# Side-chain changes in a minibinder against a Shewanella DUF3630 family protein

The site on this Shewanella DUF3630 family protein posed a mixed chemical problem: a binder had to satisfy the backbone of an exposed strand, cover a largely nonpolar helix face and accommodate the charges around it.

Target sequence: MPAQLSLNSLEYQAEQQVIAFTAAVDYDSFSSFAERLCQALDCRVIEKQWGADRHQWLLDFEDTYLELHYEDYGQVSWLTAKSHHPQSAEVLVFLLGLMRPYLQAKRSLS

Starting 63-residue minibinder: QNFTIIVEPAEGLSSEEFLFETFLEFIEKLIENGASPETIQSKIDFFSEMFEKHLKRLAERQQ

The two are predicted to dock like this:
Amino acid sequence: MPAQLSLNSLEYQAEQQVIAFTAAVDYDSFSSFAERLCQALDCRVIEKQWGADRHQWLLDFEDTYLELHYEDYGQVSWLTAKSHHPQSAEVLVFLLGLMRPYLQAKRSLS
Amino acid sequence: QNFTIIVEPAEGLSSEEFLFETFLEFIEKLIENGASPETIQSKIDFFSEMFEKHLKRLAERQQ
């Protein structure tokens, strides 16, 4: 069953120049989610790499190379620029805005 | 130089409104951290360029 594009948390961390986010995905479902995310962000997937408990995709957004990461231990994901040049922050903030419509209202479940 | 933008869920906004509000929050954070007017203008110019390209891509996909 393909995962709907939905985020559980989303933030931009300026010091690290990273968009950190979570979604209802695991190691096996990440690829399907990531394809949908790239389509929503107009990112071209250049390369896919993965290890035992992580994914790393190389993306192209308007001639800016990005890295999309997933780590299974914490089930966390992040998006960062491959090179930290002066305009990387603006590209990431633009992408943050594109991702915002997919953020779900989170209810505390104990 | 050190700040975080935590995004909150919102309803009733267009995709363009989400982009604009997110960028405004970024600008506010830069101002709070002492960014010069020249830096702020440079960020505005770059964002405007990206937004225009985004709208063009959306229009092309509808064709």

The binder's strand paired with target L10 and Y12, while its two helices covered the target helix around F94 and reached the acidic D42 and E62. Each step changed the incumbent, the best design so far. All structures and outcomes here were computed, and none was measured experimentally.

## 1. N2G, F47W, M50Y, H54Q

The N2G/F47W/M50Y/H54Q variant showed reduced predicted binding. The three new side chains in the second helix still met target F94 and added V93, F61 and E62, while binder G2 largely released target E15. Wider contact did not help, and no single change could be blamed.

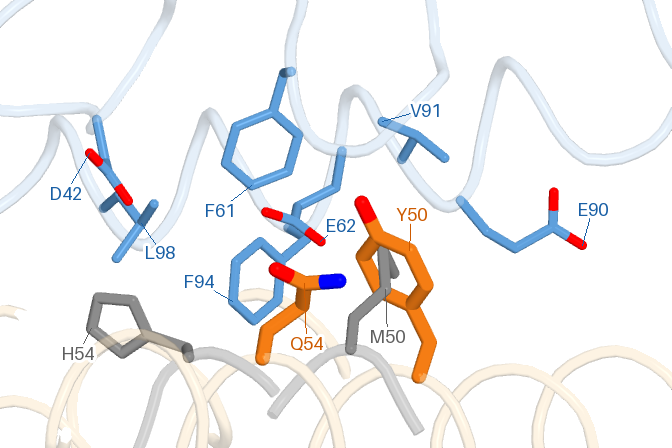
M50Y and H54Q near target F61, E62 and F94, with old side chains gray, new ones orange and target residues blue. Dashes in these pictures mark polar contacts in a single prediction; the discussion ignores those that don't recur across predictions.

## 2. T4V, I5A, I6V, T22I

The T4V/I5A/I6V/T22I variant's modelled grip was far looser than before. In the binder's strand, A5 kept the backbone hydrogen bond to target Y12 but lost packing against Y12 and L96. In the first helix, I22 shifted from target L96 and G97 to V93. Poorer coverage of L96 may have contributed.

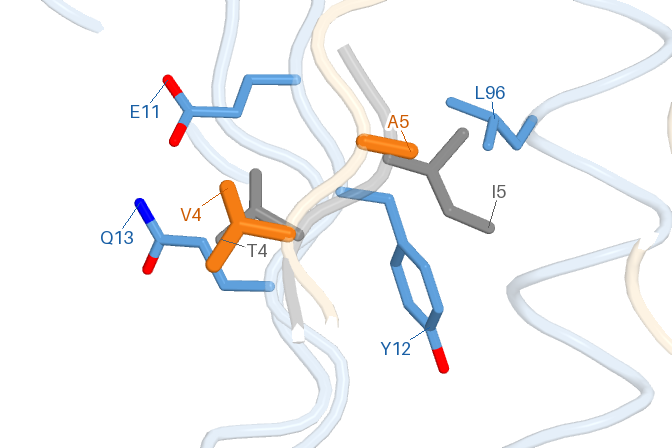
I5A and T4V near target E11, Y12 and L96.

## 3. I5V, V7D, M50F, K53R

Of the incumbent and the I5V/V7D/M50F/K53R variant, the incumbent was by far the better predicted binder. The variant could not be placed reliably. One plausible cause was burying aspartate where binder V7 had met target L10, L96 and L103, since buried charges give up favorable contact with water.

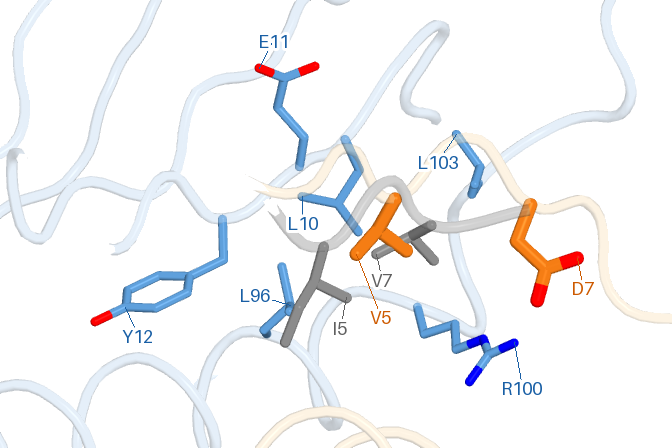
V7D and I5V laid onto the earlier pose, near target L10, Y12 and L96.

## 4. N2I, F3Y, T4V, E8V

The N2I/F3Y/T4V/E8V variant was predicted to bind less strongly than the incumbent. These positions in and around the binder's strand kept their partners, and V4 added target Q13. Farther away, binder M50 exchanged target V91 for E62. The contacts offered no clear explanation.

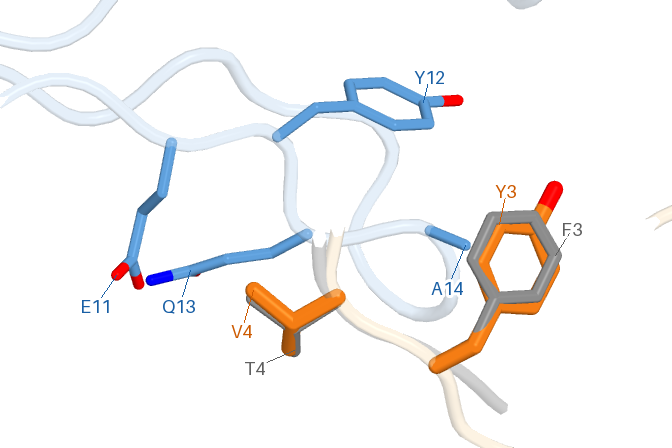
F3Y and T4V near target E11, Y12, Q13 and A14.

## 5. V7L

With V7L, predicted affinity improved, and the change was carried forward. This strand position kept its backbone hydrogen bond to target L10 and its packing against L10, L96 and R100. It lost target L103, and binder I5 lost target L96, so the benefit probably came from a larger nonpolar side chain filling the space better.

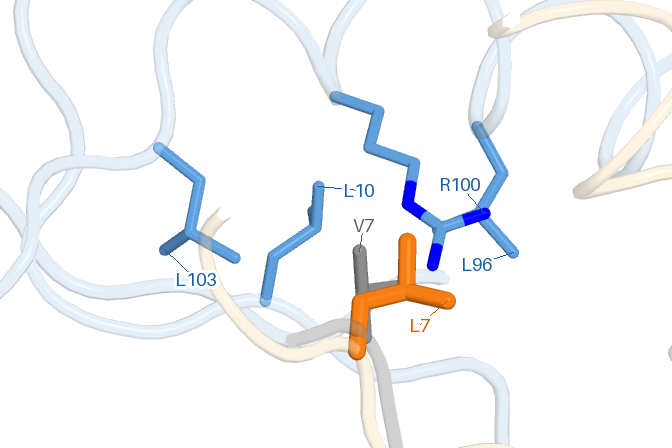
V7L among target L10, L96, R100 and L103.

## 6. T22F

The T22F variant showed greatly reduced predicted binding. Binder T22 had lain against target L96 and G97 and hydrogen-bonded to R100. Phenylalanine added target V93 but could not make that bond, and binder F3 and I5 lost their packing against target Y12. The ring was probably too bulky for this close approach between helices.

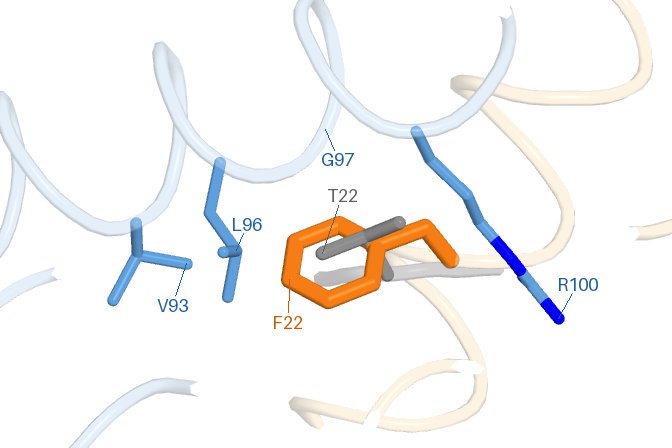
T22F near target V93, L96, G97 and R100.

## 7. F26Y

The F26Y variant's modelled grip was tighter than before, and it became the incumbent. The ring, in the first helix, stayed against target V93 and gained packing and a hydrogen bond with E90. Tyrosine's hydroxyl likely suited this boundary between nonpolar surface and a carboxylate.

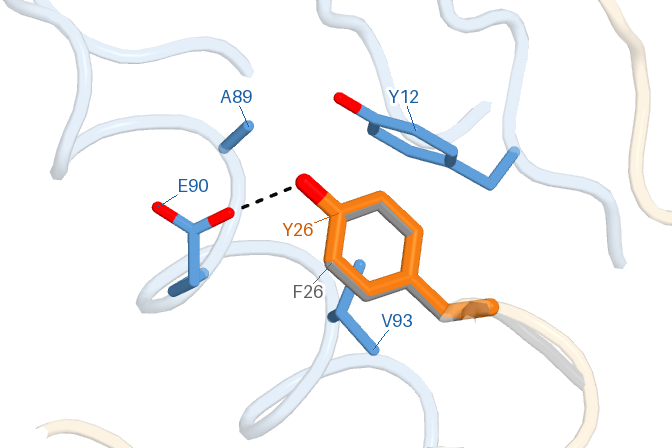
F26Y near target E90 and V93.

## 8. L7K, F46D, F51W, R61K

Between the incumbent and the L7K/F46D/F51W/R61K variant, predicted binding strongly favored the incumbent. Binder K7 put a positive charge beside target R100. In the second helix, D46 lost target Q87 and V91 and put a negative charge beside E90. Positions 51 and 61 behaved as before, making repulsion and lost packing the likelier causes.

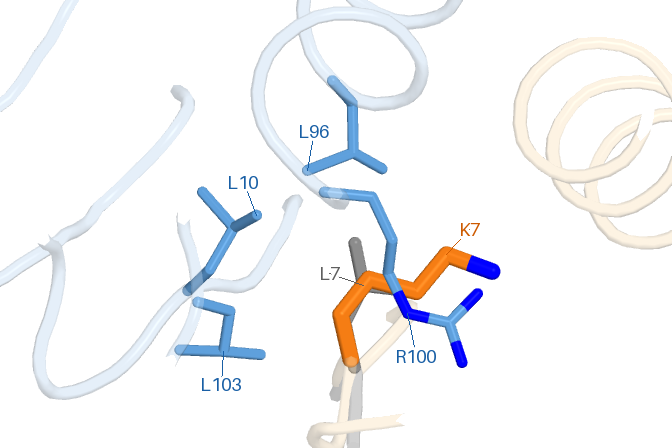
L7K near target L10, L96 and R100.

## 9. F18Q

The F18Q variant was predicted to bind about as strongly as the incumbent and was not retained. Glutamine rested against target R100 and P101 as phenylalanine had, suggesting that this first-helix position needed no aromatic ring.

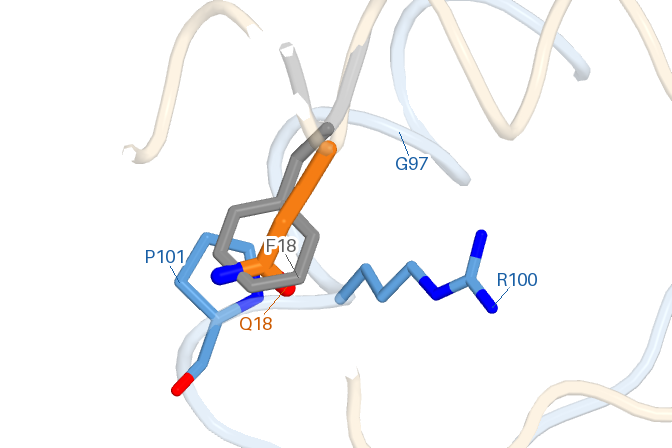
F18Q near target R100 and P101.

## 10. F18Q, A35V, F47L, R57K

With F18Q, A35V, F47L and R57K, predicted affinity improved, and all four were carried forward. Binder Q18 kept the same partners, and V35, in a loop, made no lasting target contact. In the second helix, L47 moved from target F94 to E90, while binder F23 took up contact with F94. Binder K57 formed salt bridges with target D42 and E62, where arginine had bridged only E62, and binder K53 also paired with E62. Better charge pairing may have helped, but only F18Q had been tested alone, without evident effect.

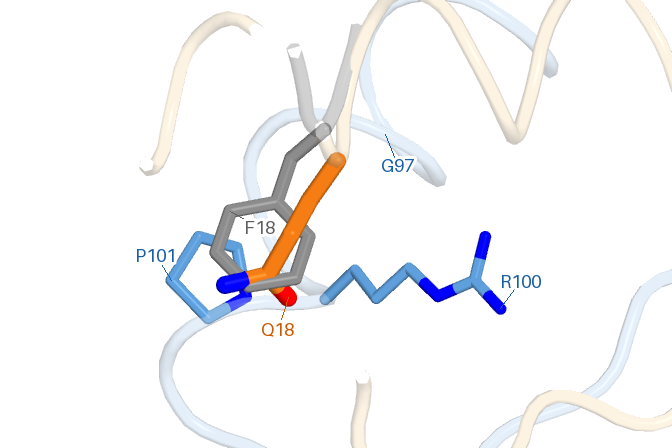
F18Q beside target G97, R100 and P101.

## 11. S15I, L19P, T22K, L47V

The S15I/L19P/T22K/L47V variant showed sharply reduced predicted binding. Binder K22 left target L96 and G97 and replaced the hydrogen bond to R100 with a nearby like charge. Binder P19 still touched target F94, G97 and L98, but proline can distort a helix. Either change could have contributed.

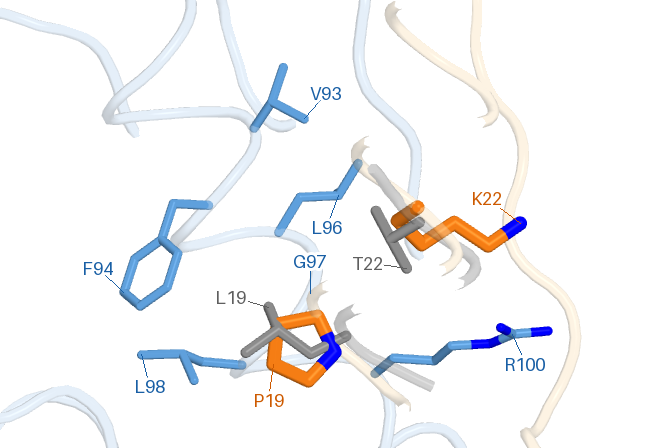
T22K and L19P near target F94, G97 and R100.

## 12. I5M, P9D, L19F, K57M

The I5M/P9D/L19F/K57M variant's expected grip was far looser than before, and no dependable bound structure emerged. Methionine removed the charge that had paired with target D42 and E62, and aspartate replaced a loop proline resting on target L103 and A105. Both were possible causes, but neither was isolated.

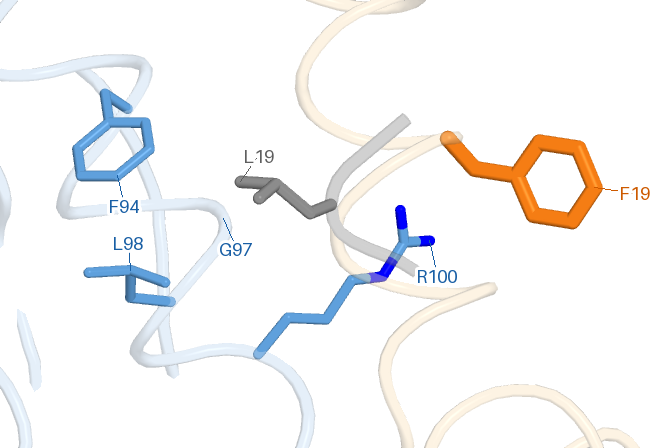
L19F laid onto the earlier pose, near target F94, G97 and L98.

## 13. S15K

Neither the incumbent nor the S15K variant was clearly the better predicted binder, so the incumbent stayed. In the first helix, lysine lay against target P101, which serine had only grazed. This peripheral contact apparently added little.

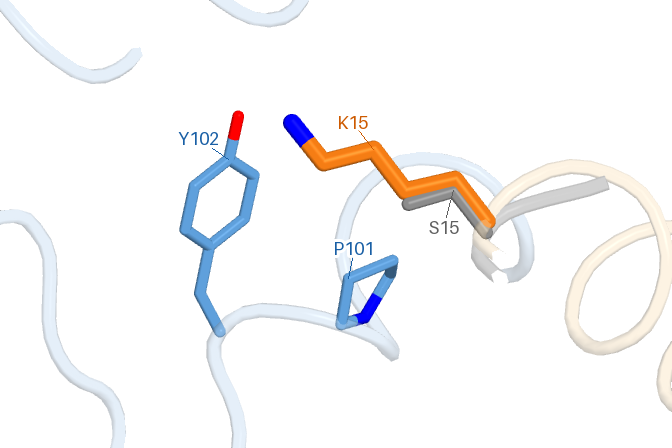
S15K near target P101 and Y102.

## 14. L7I

The L7I variant was computed to bind about as strongly as the incumbent and was not adopted. Isoleucine kept leucine's contacts and added target L103, while binder I6 lost target E11. A nonpolar side chain of equal size seemed to serve equally well.

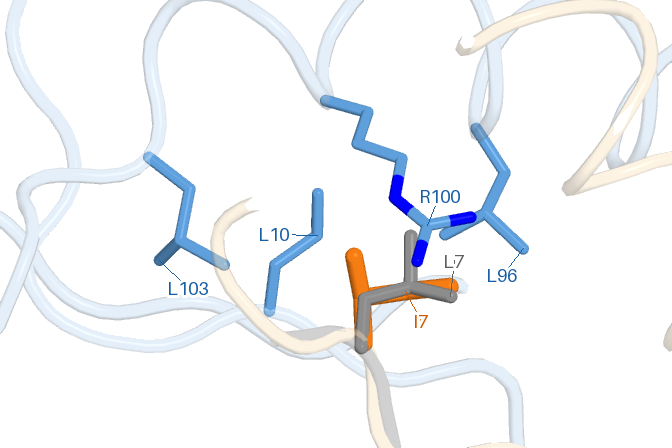
L7I among target L10, L96, R100 and L103.

## 15. L7M

With L7M, predicted affinity was roughly maintained, and leucine stayed. Methionine preserved the backbone bond to target L10 and the packing against L10, L96 and R100, suggesting that this pocket tolerated several nonpolar shapes.

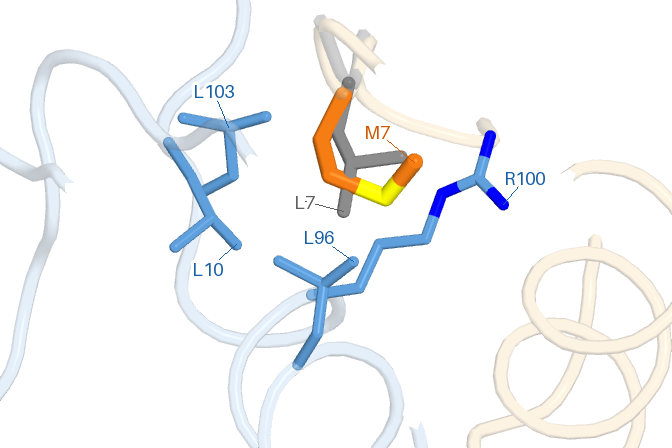
L7M near target L10, L96 and R100.

## 16. I5F, H54Q, K57D, R61W

The I5F/H54Q/K57D/R61W variant showed much weaker predicted binding, and its placement was uncertain. K57D and R61W removed positive partners of target D42, with K57D also reversing the charge facing E62. Phenylalanine might also have crowded the strand pairing at target Y12.

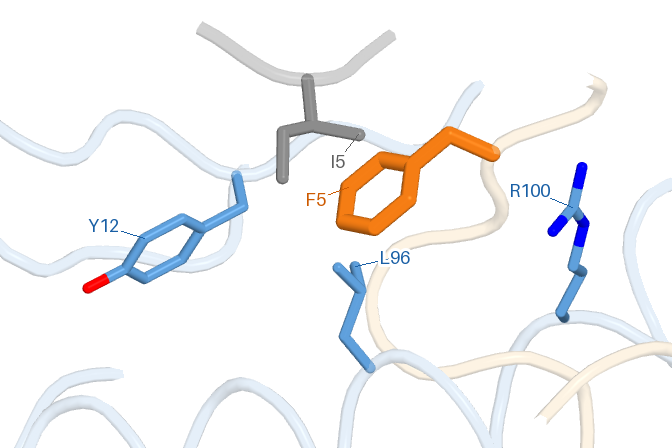
I5F laid onto the earlier pose, near target Y12, L96 and R100.

## The final design

The best design came from step 10 and carried V7L, F18Q, F26Y, A35V, F47L and R57K. It was predicted to bind far better than the start, with a confidently modelled interface.

Final sequence: QNFTIILEPAEGLSSEEQLFETFLEYIEKLIENGVSPETIQSKIDFLSEMFEKHLKKLAERQQ

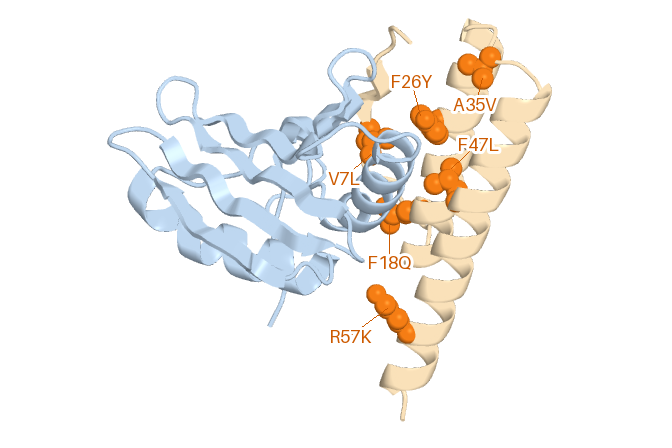
The final complex, with the target pale blue, the binder pale orange and side chains differing from the start as orange spheres.

## What this target wants from a binder

The predictions favored backbone pairing of binder F3, I5 and L7 with target A14, Y12 and L10, with leucine, isoleucine or methionine at position 7. In the first helix, they favored a small hydrogen-bonding threonine at 22, facing target G97 and R100, and tyrosine at 26, reaching target E90. Positions 15 and 18 were more permissive. Nonpolar binder L19, F23, F46 and M50 covered the target surface around V91 and F94, while positive K43, K53, K57 and R61 paired with target E90, E62 and D42.

The predictions most directly disfavored bulk at binder position 22. Less certainly, because these changes came in groups, they argued against charge at 7 or 22, aspartate at 46 or 57, proline at 19 and replacing I5.